A binder to this site has to cover nonpolar helix surface while coping with the acidic and basic side chains scattered around it. Covering a charge without giving it a partner is costly, and the helices leave only so much room between them. The target is a phasin family protein from an unclassified member of the Hyphomicrobiales, and the binder is a nanobody.

Target sequence: MATEPLSRAVPNEVRDFADRSVEQARKAFGSFMGVVNAAIESESPTAATSSEPAADLSRLALDFAERNVQGAFALAHDMVHATEVSQLLELQREFLETQMKALKNQLRTLERQNEDKRPEVKRP

Starting nanobody: QVQLVESGGGSVQPGGSLRLSCVVSGYTFSYLPVGWFRQVPGKGLEWVSGINLLVDRKYYADSVKGRFTISQDNAKNTVYLQMNSLKPEDTAMYYCAASRGFRLPGGEYDYWGKGTQVTVSS

The two are predicted to dock like this:
Amino acid sequence: MATEPLSRAVPNEVRDFADRSVEQARKAFGSFMGVVNAAIESESPTAATSSEPAADLSRLALDFAERNVQGAFALAHDMVHATEVSQLLELQREFLETQMKALKNQLRTLERQNEDKRPEVKRP
Amino acid sequence: QVQLVESGGGSVQPGGSLRLSCVVSGYTFSYLPVGWFRQVPGKGLEWVSGINLLVDRKYYADSVKGRFTISQDNAKNTVYLQMNSLKPEDTAMYYCAASRGFRLPGGEYDYWGKGTQVTVSS
């Protein structure tokens, strides 16, 4: 027997509510990150505009974290709009594959940046 | 409100270059996938190129591969399309668009710019 599409199993009103909920949470996170970034610039203008290695590493890590959270919201958006169970499974598989590759590249970038920031210490 | 504004269009001779800009405004808009589309009057939209920083990937239609380069400057919320070696068949209205999903360029795009004209002629 054929299975019913998700669009028939989930009323349009529930799907619309889920979509608005995801979008609202995404906007709230974006607003929070805006406040965080502004606070960082306000409290330490020299660090925010300086080439100091520790400040650059922290800003880069924060940028990657925000990107990863936004990726999760993008996945949630696509899942809310899926009409078949097979689409949900494919979205999850595709997301995991691409996010694992992206995370590996992010970690490599952070490791390279951190390596450049370690001072040489020579003490007898 | 999310808004996309294209600029950088104009007229050039065959073989010339142009750089299109797509400025994205909106408090929550960082890291959305962005694509470029073009349309010749009386024809449908053609996907040209896309960038998805969520997964660190750039995409090109076969017709522009090797001639066009897409890039993004997150500090300026701007996506660029560098168009080199332009041909008369590249003449079109160019639109940028953004998606709320993470899917590659074949997904749905939720926000659209008004377009910028590119004309390549002798």

All structures here are computed, and every effect on binding is a prediction rather than a measurement. Numbering is sequential along each chain, with no antibody scheme applied.

In the starting model, the binder's CDR3 sets F102 against target A74, L75, L91, E94 and F95. On either side, binder R100 and R103 form salt bridges with target E23 and E94. CDR1 and CDR2 meet the helix carrying target R67. Every swap below is in the binder.

## Variant 1: R57D/G101L

R57D/G101L makes the modelled interaction much weaker. Binder R57, in CDR2, sits near the like charge of target K101, so aspartate looks reasonable there. Binder G101, in CDR3, only grazes target A74, H77 and D78, and a leucine may not fit in that gap. The variant has no reliable pose, and the swaps' effects cannot be separated.

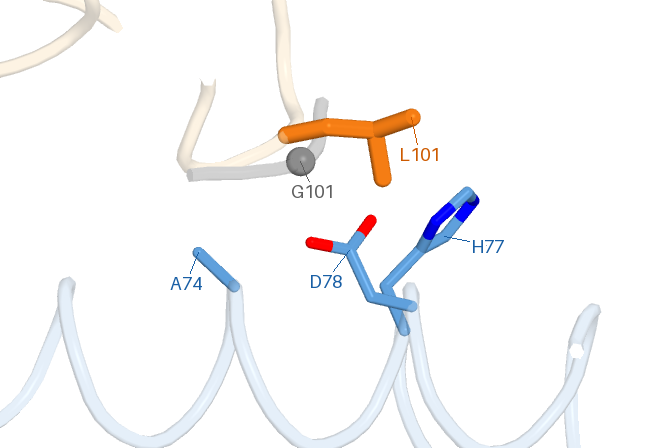
G101L beside target A74, H77 and D78, with the old side chain gray, the new one orange and the target's residues blue. Only one of the repeated predictions is pictured each time, with dashes for its possible hydrogen bonds; the text goes by what most predictions agree on, which may be fewer bonds.

## Variant 2: L32D/G101L/D110Q

With L32D/G101L/D110Q, the modelled interaction weakens sharply. Beforehand, binder L32 just brushes target R26, and binder D110 just brushes H77. Again no dependable pose emerges. G101L is shared with the previous variant, which suggests crowding, though a charge in place of leucine could also unsettle CDR1.

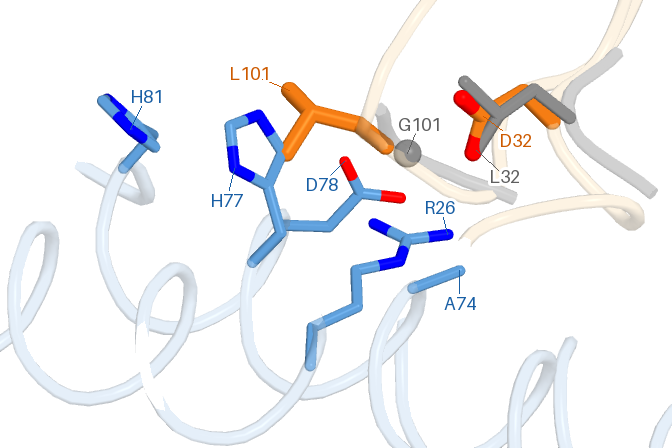
G101L and L32D laid onto the earlier design's pose, with target R26, A74, H77, D78 and H81.

## Variant 3: P33T

P33T alone gives a far weaker modelled interaction. This CDR1 proline has no lasting contact with the target, so contacts do not explain why the pose becomes uncertain. Proline restricts the backbone, and replacing it may change how the loop sits.

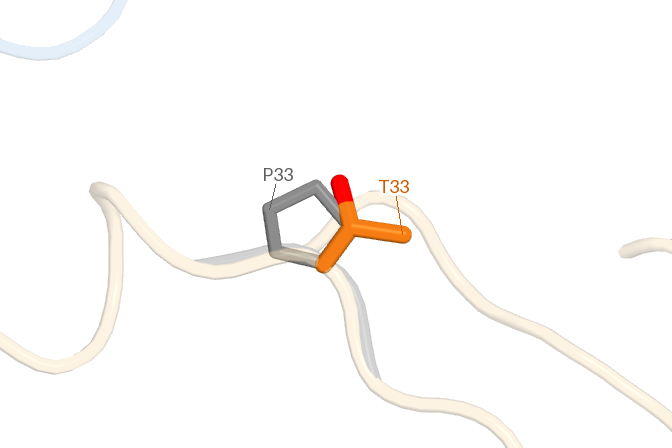
P33T laid onto the earlier design's pose, with no target residue close enough to draw.

## Variant 4: R57M/E108R

The modelled interaction gets stronger with R57M/E108R. Methionine makes no steady contact but removes the positive charge near target K101. In CDR3, R108 packs against target H81, where glutamate had no lasting partner, and binder L54 gains packing on target R67. Relieved repulsion and added packing could both contribute. This becomes the best design so far.

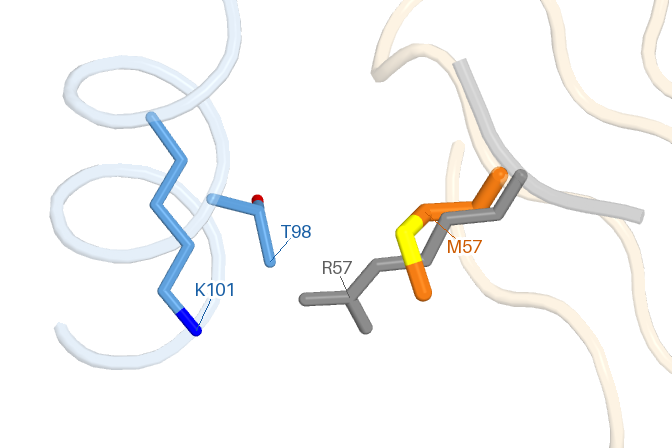
R57M with target T98 and K101.

## Variant 5: L32V/F102Y

L32V/F102Y weakens the modelled interaction. Valine, like leucine, hardly reaches target R26. Tyrosine keeps the packing on target A74 and F95 and the backbone hydrogen bond to D78, while trading E94 for G71 and T98. Its hydroxyl finds no partner, a possible cost, and binder T28 also loses contact with target K27. Neither swap is kept.

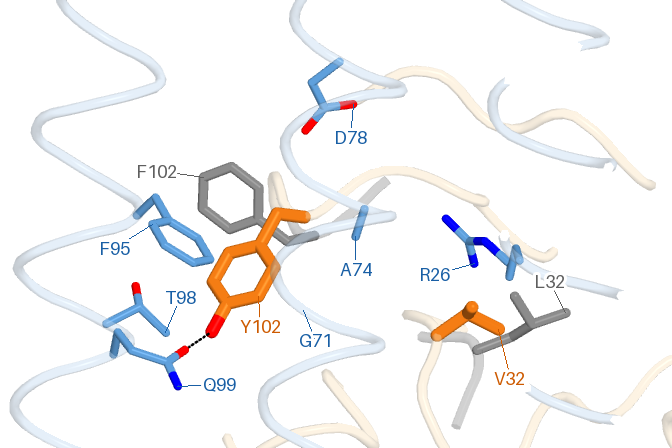
F102Y and L32V with target R26, G71, A74, D78, F95, T98 and Q99.

## Variant 6: P33T/F102Y/P105R

Together, P33T/F102Y/P105R strengthen the modelled interaction. The pose shifts, and binder Y102 now hydrogen bonds to the side chain and backbone of target Q99, with a backbone-to-backbone bond to A74 as well. Binder Y31 gives up target D63 and its packing on E66 for R26 and Q70. T33 still has no steady contact, and R105, in CDR3, only skims target E94.

P33T and F102Y each appeared in a weaker variant earlier, so their effects seem to depend on context. Perhaps the shifted pose lets tyrosine satisfy its hydroxyl. All three swaps enter the best design so far.

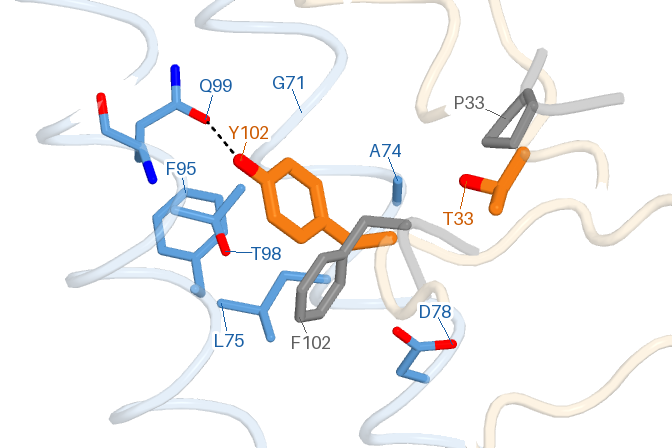
F102Y and P33T with target G71, A74, L75, D78, F95, T98 and Q99.

## Variant 7: L54Y/V55I/M57R

L54Y/V55I/M57R leaves the modelled interaction much weaker. In the current pose, binder L54 lies against target R67 and Q70, V55 against A102, and M57 against T98, K101 and A102. The variant cannot be placed with confidence. Added bulk in CDR2 and a positive charge returning beside K101 are both plausible causes.

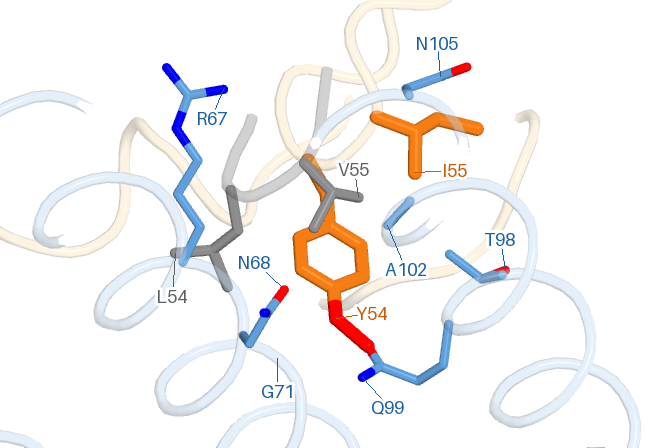
L54Y and V55I with target R67, N68, G71, T98, Q99, A102 and N105.

## Variant 8: L54Y/R100Y

Under L54Y/R100Y, the modelled interaction gets weaker. Binder Y54 keeps leucine's contacts and extends to target G71 and A74, so the ring can be accommodated. Y100 retains the backbone hydrogen bond to target R26 and the packing on H77, but cannot replace arginine's salt bridges with D19 and E23. That loss probably outweighs the extra packing, and binder Y31 also loses its hydrogen bond to target Q70.

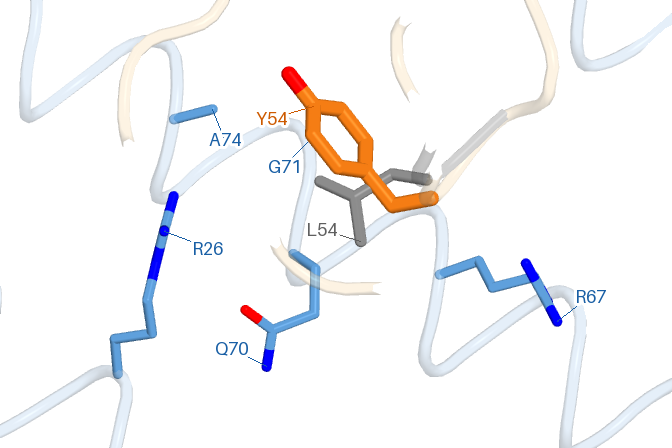
L54Y with target R26, R67, Q70, G71 and A74.

## Variant 9: L53W/R108E

A weaker modelled interaction follows L53W/R108E. Tryptophan, in CDR2, spreads over target R67, Q70, G71 and A74, where leucine offered only a backbone hydrogen bond to R67. Meanwhile binder Y27 loses target E23, Y31 stops packing on R26, and E108 largely withdraws from H81. The large ring may gain its surface by displacing CDR1.

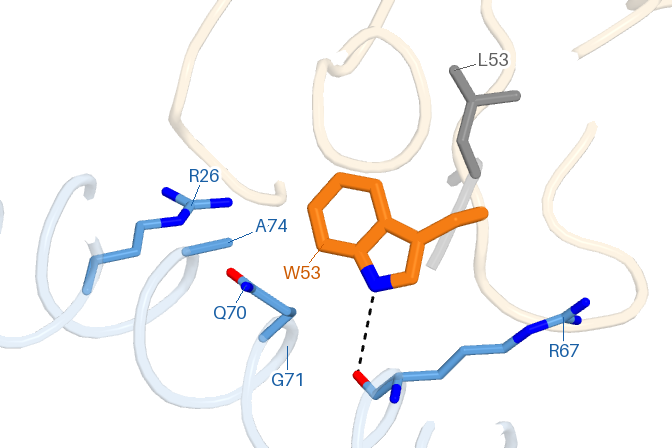
L53W with target R26, R67, Q70, G71 and A74.

## Variant 10: L104V

L104V makes the modelled interaction stronger. This CDR3 leucine only brushes target E94, and valine has no steady contact. Elsewhere, binder Y31 gains a hydrogen bond to target E66, while Y102 loses its bond to the Q99 backbone. These changes do not clearly explain the gain, which may come from how the loop settles. V104 joins the best design so far.

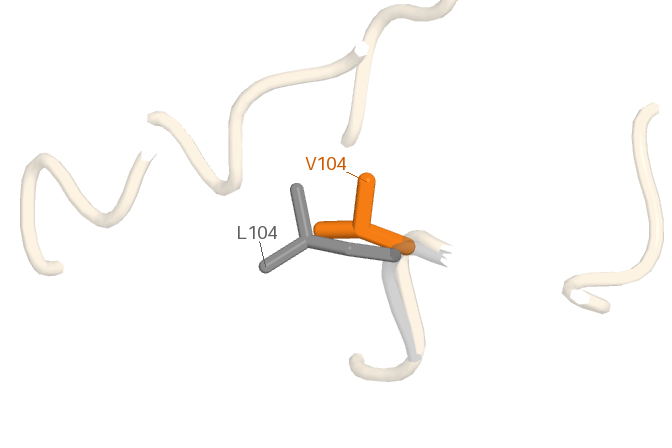
L104V, with no target residue near enough to draw.

## Variant 11: Y27V/V55P/Y102D

The modelled interaction is far weaker with Y27V/V55P/Y102D, and no trustworthy pose remains. Binder Y27 had packed on and hydrogen bonded to target E23, and V55 had rested on A102. Aspartate at binder position 102 would put a charge among target G71, A74 and F95, near acidic D78. That looks costly, but losing Y27 or constraining CDR2 with proline could matter too.

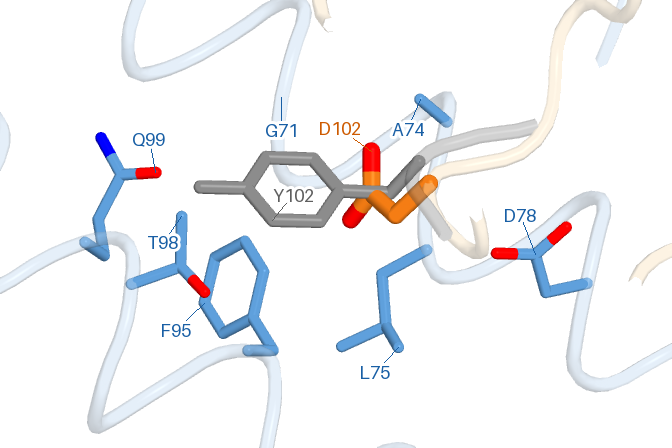
Y102D laid onto the earlier design's pose, with target G71, A74, L75, D78, F95, T98 and Q99.

## Variant 12: S30R/G101K/R108H

S30R/G101K/R108H greatly weakens the modelled interaction. Binder S30 only skims target R67, whereas R30 forms a salt bridge with E66 but presses against R67's like charge. Binder K101 packs on target D78 without a salt bridge, and H108 loses H81. Every variant that replaces binder G101 has fared badly, which suggests a tight space, although that swap never comes alone.

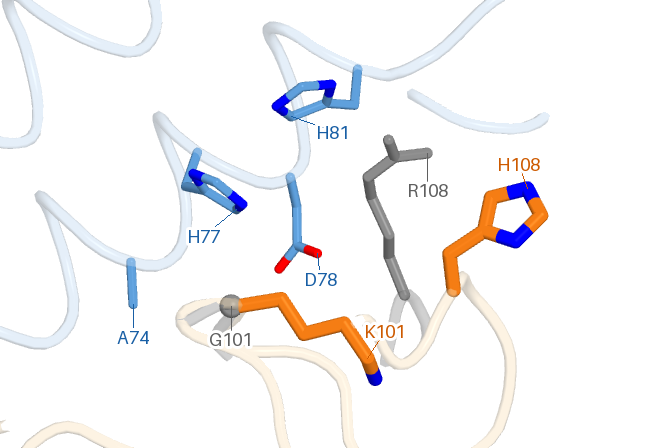
G101K and R108H with target A74, H77, D78 and H81.

## Variant 13: S99G/Y102F/R108E

S99G/Y102F/R108E yields a weaker modelled interaction. Binder F102 keeps tyrosine's packing and backbone bonds but can only lean on target Q99, without the hydrogen bond. E108 still packs on target H81, and neither residue at binder position 99 has a steady contact. Binder M57 also loses target A102. The missing hydroxyl is a plausible cause, though a looser loop or the reversed charge may contribute.

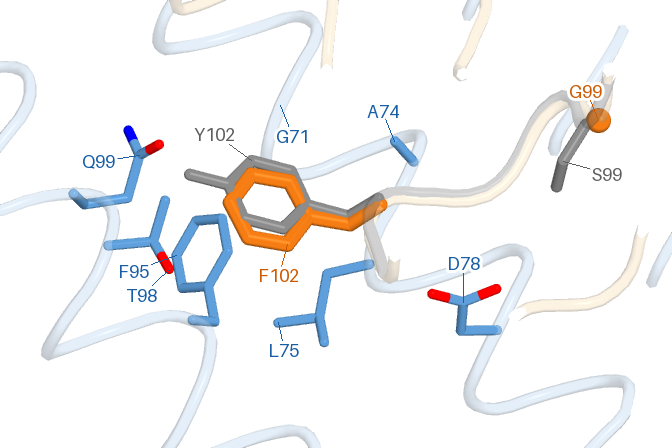
Y102F and S99G with target G71, A74, L75, D78, F95, T98 and Q99.

## Variant 14: Y31E

On its own, Y31E weakens the modelled interaction. Binder Y31 spans target R26, E66 and Q70 through packing and hydrogen bonds. Glutamate holds only Q70 and forms no salt bridge with R26, while binder M57 slips off target A102. The position seems to suit a broad, neutral ring better than an acid near E66.

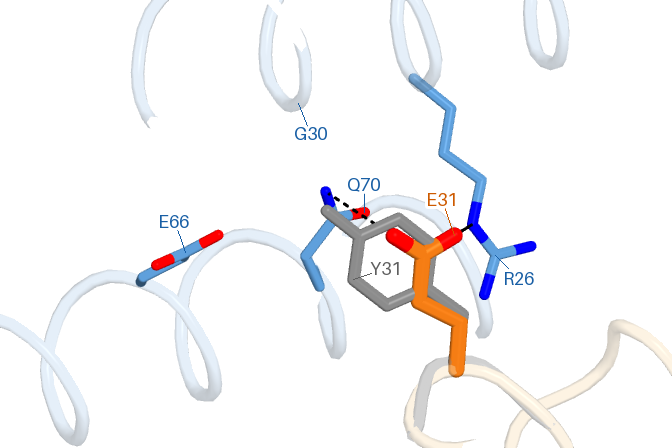
Y31E with target R26, G30, E66 and Q70.

## Variant 15: L54F/R100N/R103K

With L54F/R100N/R103K, the modelled interaction becomes weaker. Binder F54 moves from target R67 and Q70 to G71 and A74, dropping the backbone hydrogen bond. N100 loses the salt bridges to target D19 and E23. K103 keeps target E94 but not E90, perhaps because lysine's single amino group spans less than arginine's guanidinium. Binder Y102 gains packing on target Q99, evidently too little to compensate.

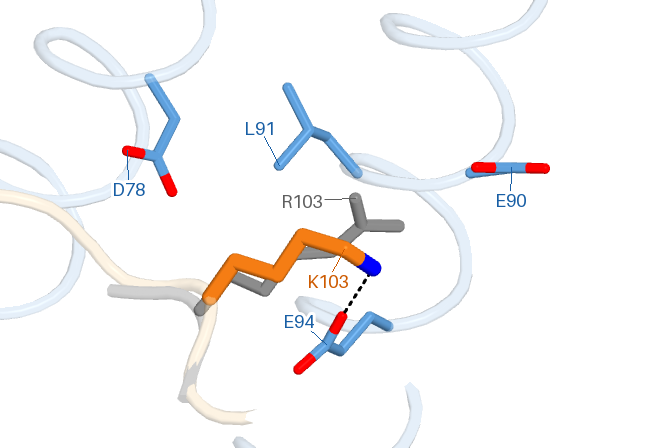
R103K with target D78, E90, L91 and E94.

## Variant 16: Y102P

Y102P makes the modelled interaction far weaker, leaving no convincing pose. Proline removes the ring that packs on target G71, A74, F95 and T98, and the hydroxyl that reaches Q99. It also lacks a backbone NH and restricts the loop, which may disrupt the bonds to A74 and D78.

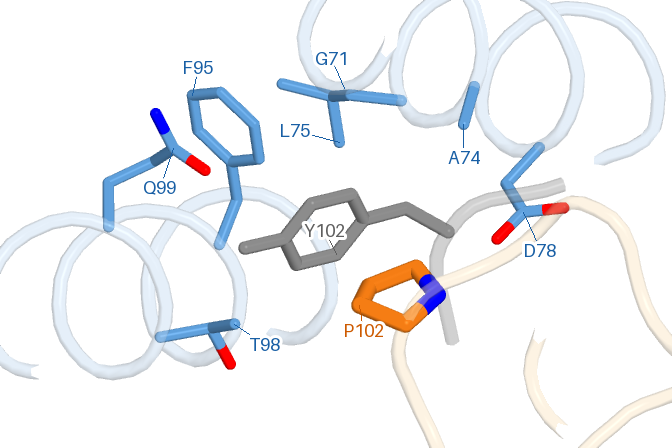
Y102P with target G71, A74, L75, D78, F95, T98 and Q99.

## What the target wants

The best design overall is variant 10, carrying P33T/R57M/F102Y/L104V/P105R/E108R. Its modelled interaction is far stronger than the starting design's, and its interface is predicted with confidence.

Final nanobody: QVQLVESGGGSVQPGGSLRLSCVVSGYTFSYLTVGWFRQVPGKGLEWVSGINLLVDMKYYADSVKGRFTISQDNAKNTVYLQMNSLKPEDTAMYYCAASRGYRVRGGRYDYWGKGTQVTVSS

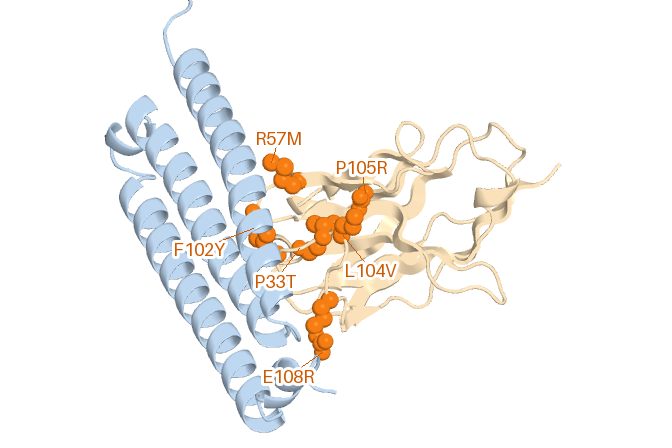
The final complex, with the target pale blue, the binder pale orange and the side chains that differ from the start as orange spheres.

The predictions favor an aromatic residue at binder position 102, packed against target G71, A74, F95 and T98. In the final pose, that is a tyrosine bonded to Q99. They favor glycine beside it at 101, and arginines at 100 and 103 to meet target D19/E23 and E90/E94. Binder R108 adds packing on target H81.

In CDR1, the preferred pattern is Y31 across target R26, E66 and Q70, with Y27 on E23. In CDR2, it is moderately sized nonpolar residues: L53 and L54 by target R67, V55 on A102, and uncharged M57 beside K101. Much of this evidence comes from grouped swaps, and binder T33, V104 and R105 are best kept together because contacts do not explain their roles.

The models argue against proline or an acid at binder position 102, an acid at 31, larger side chains at 101, and positive charges beside target R67 or K101. Larger rings at binder positions 53 and 54 reach new surface, but no variant carrying them improves predicted binding.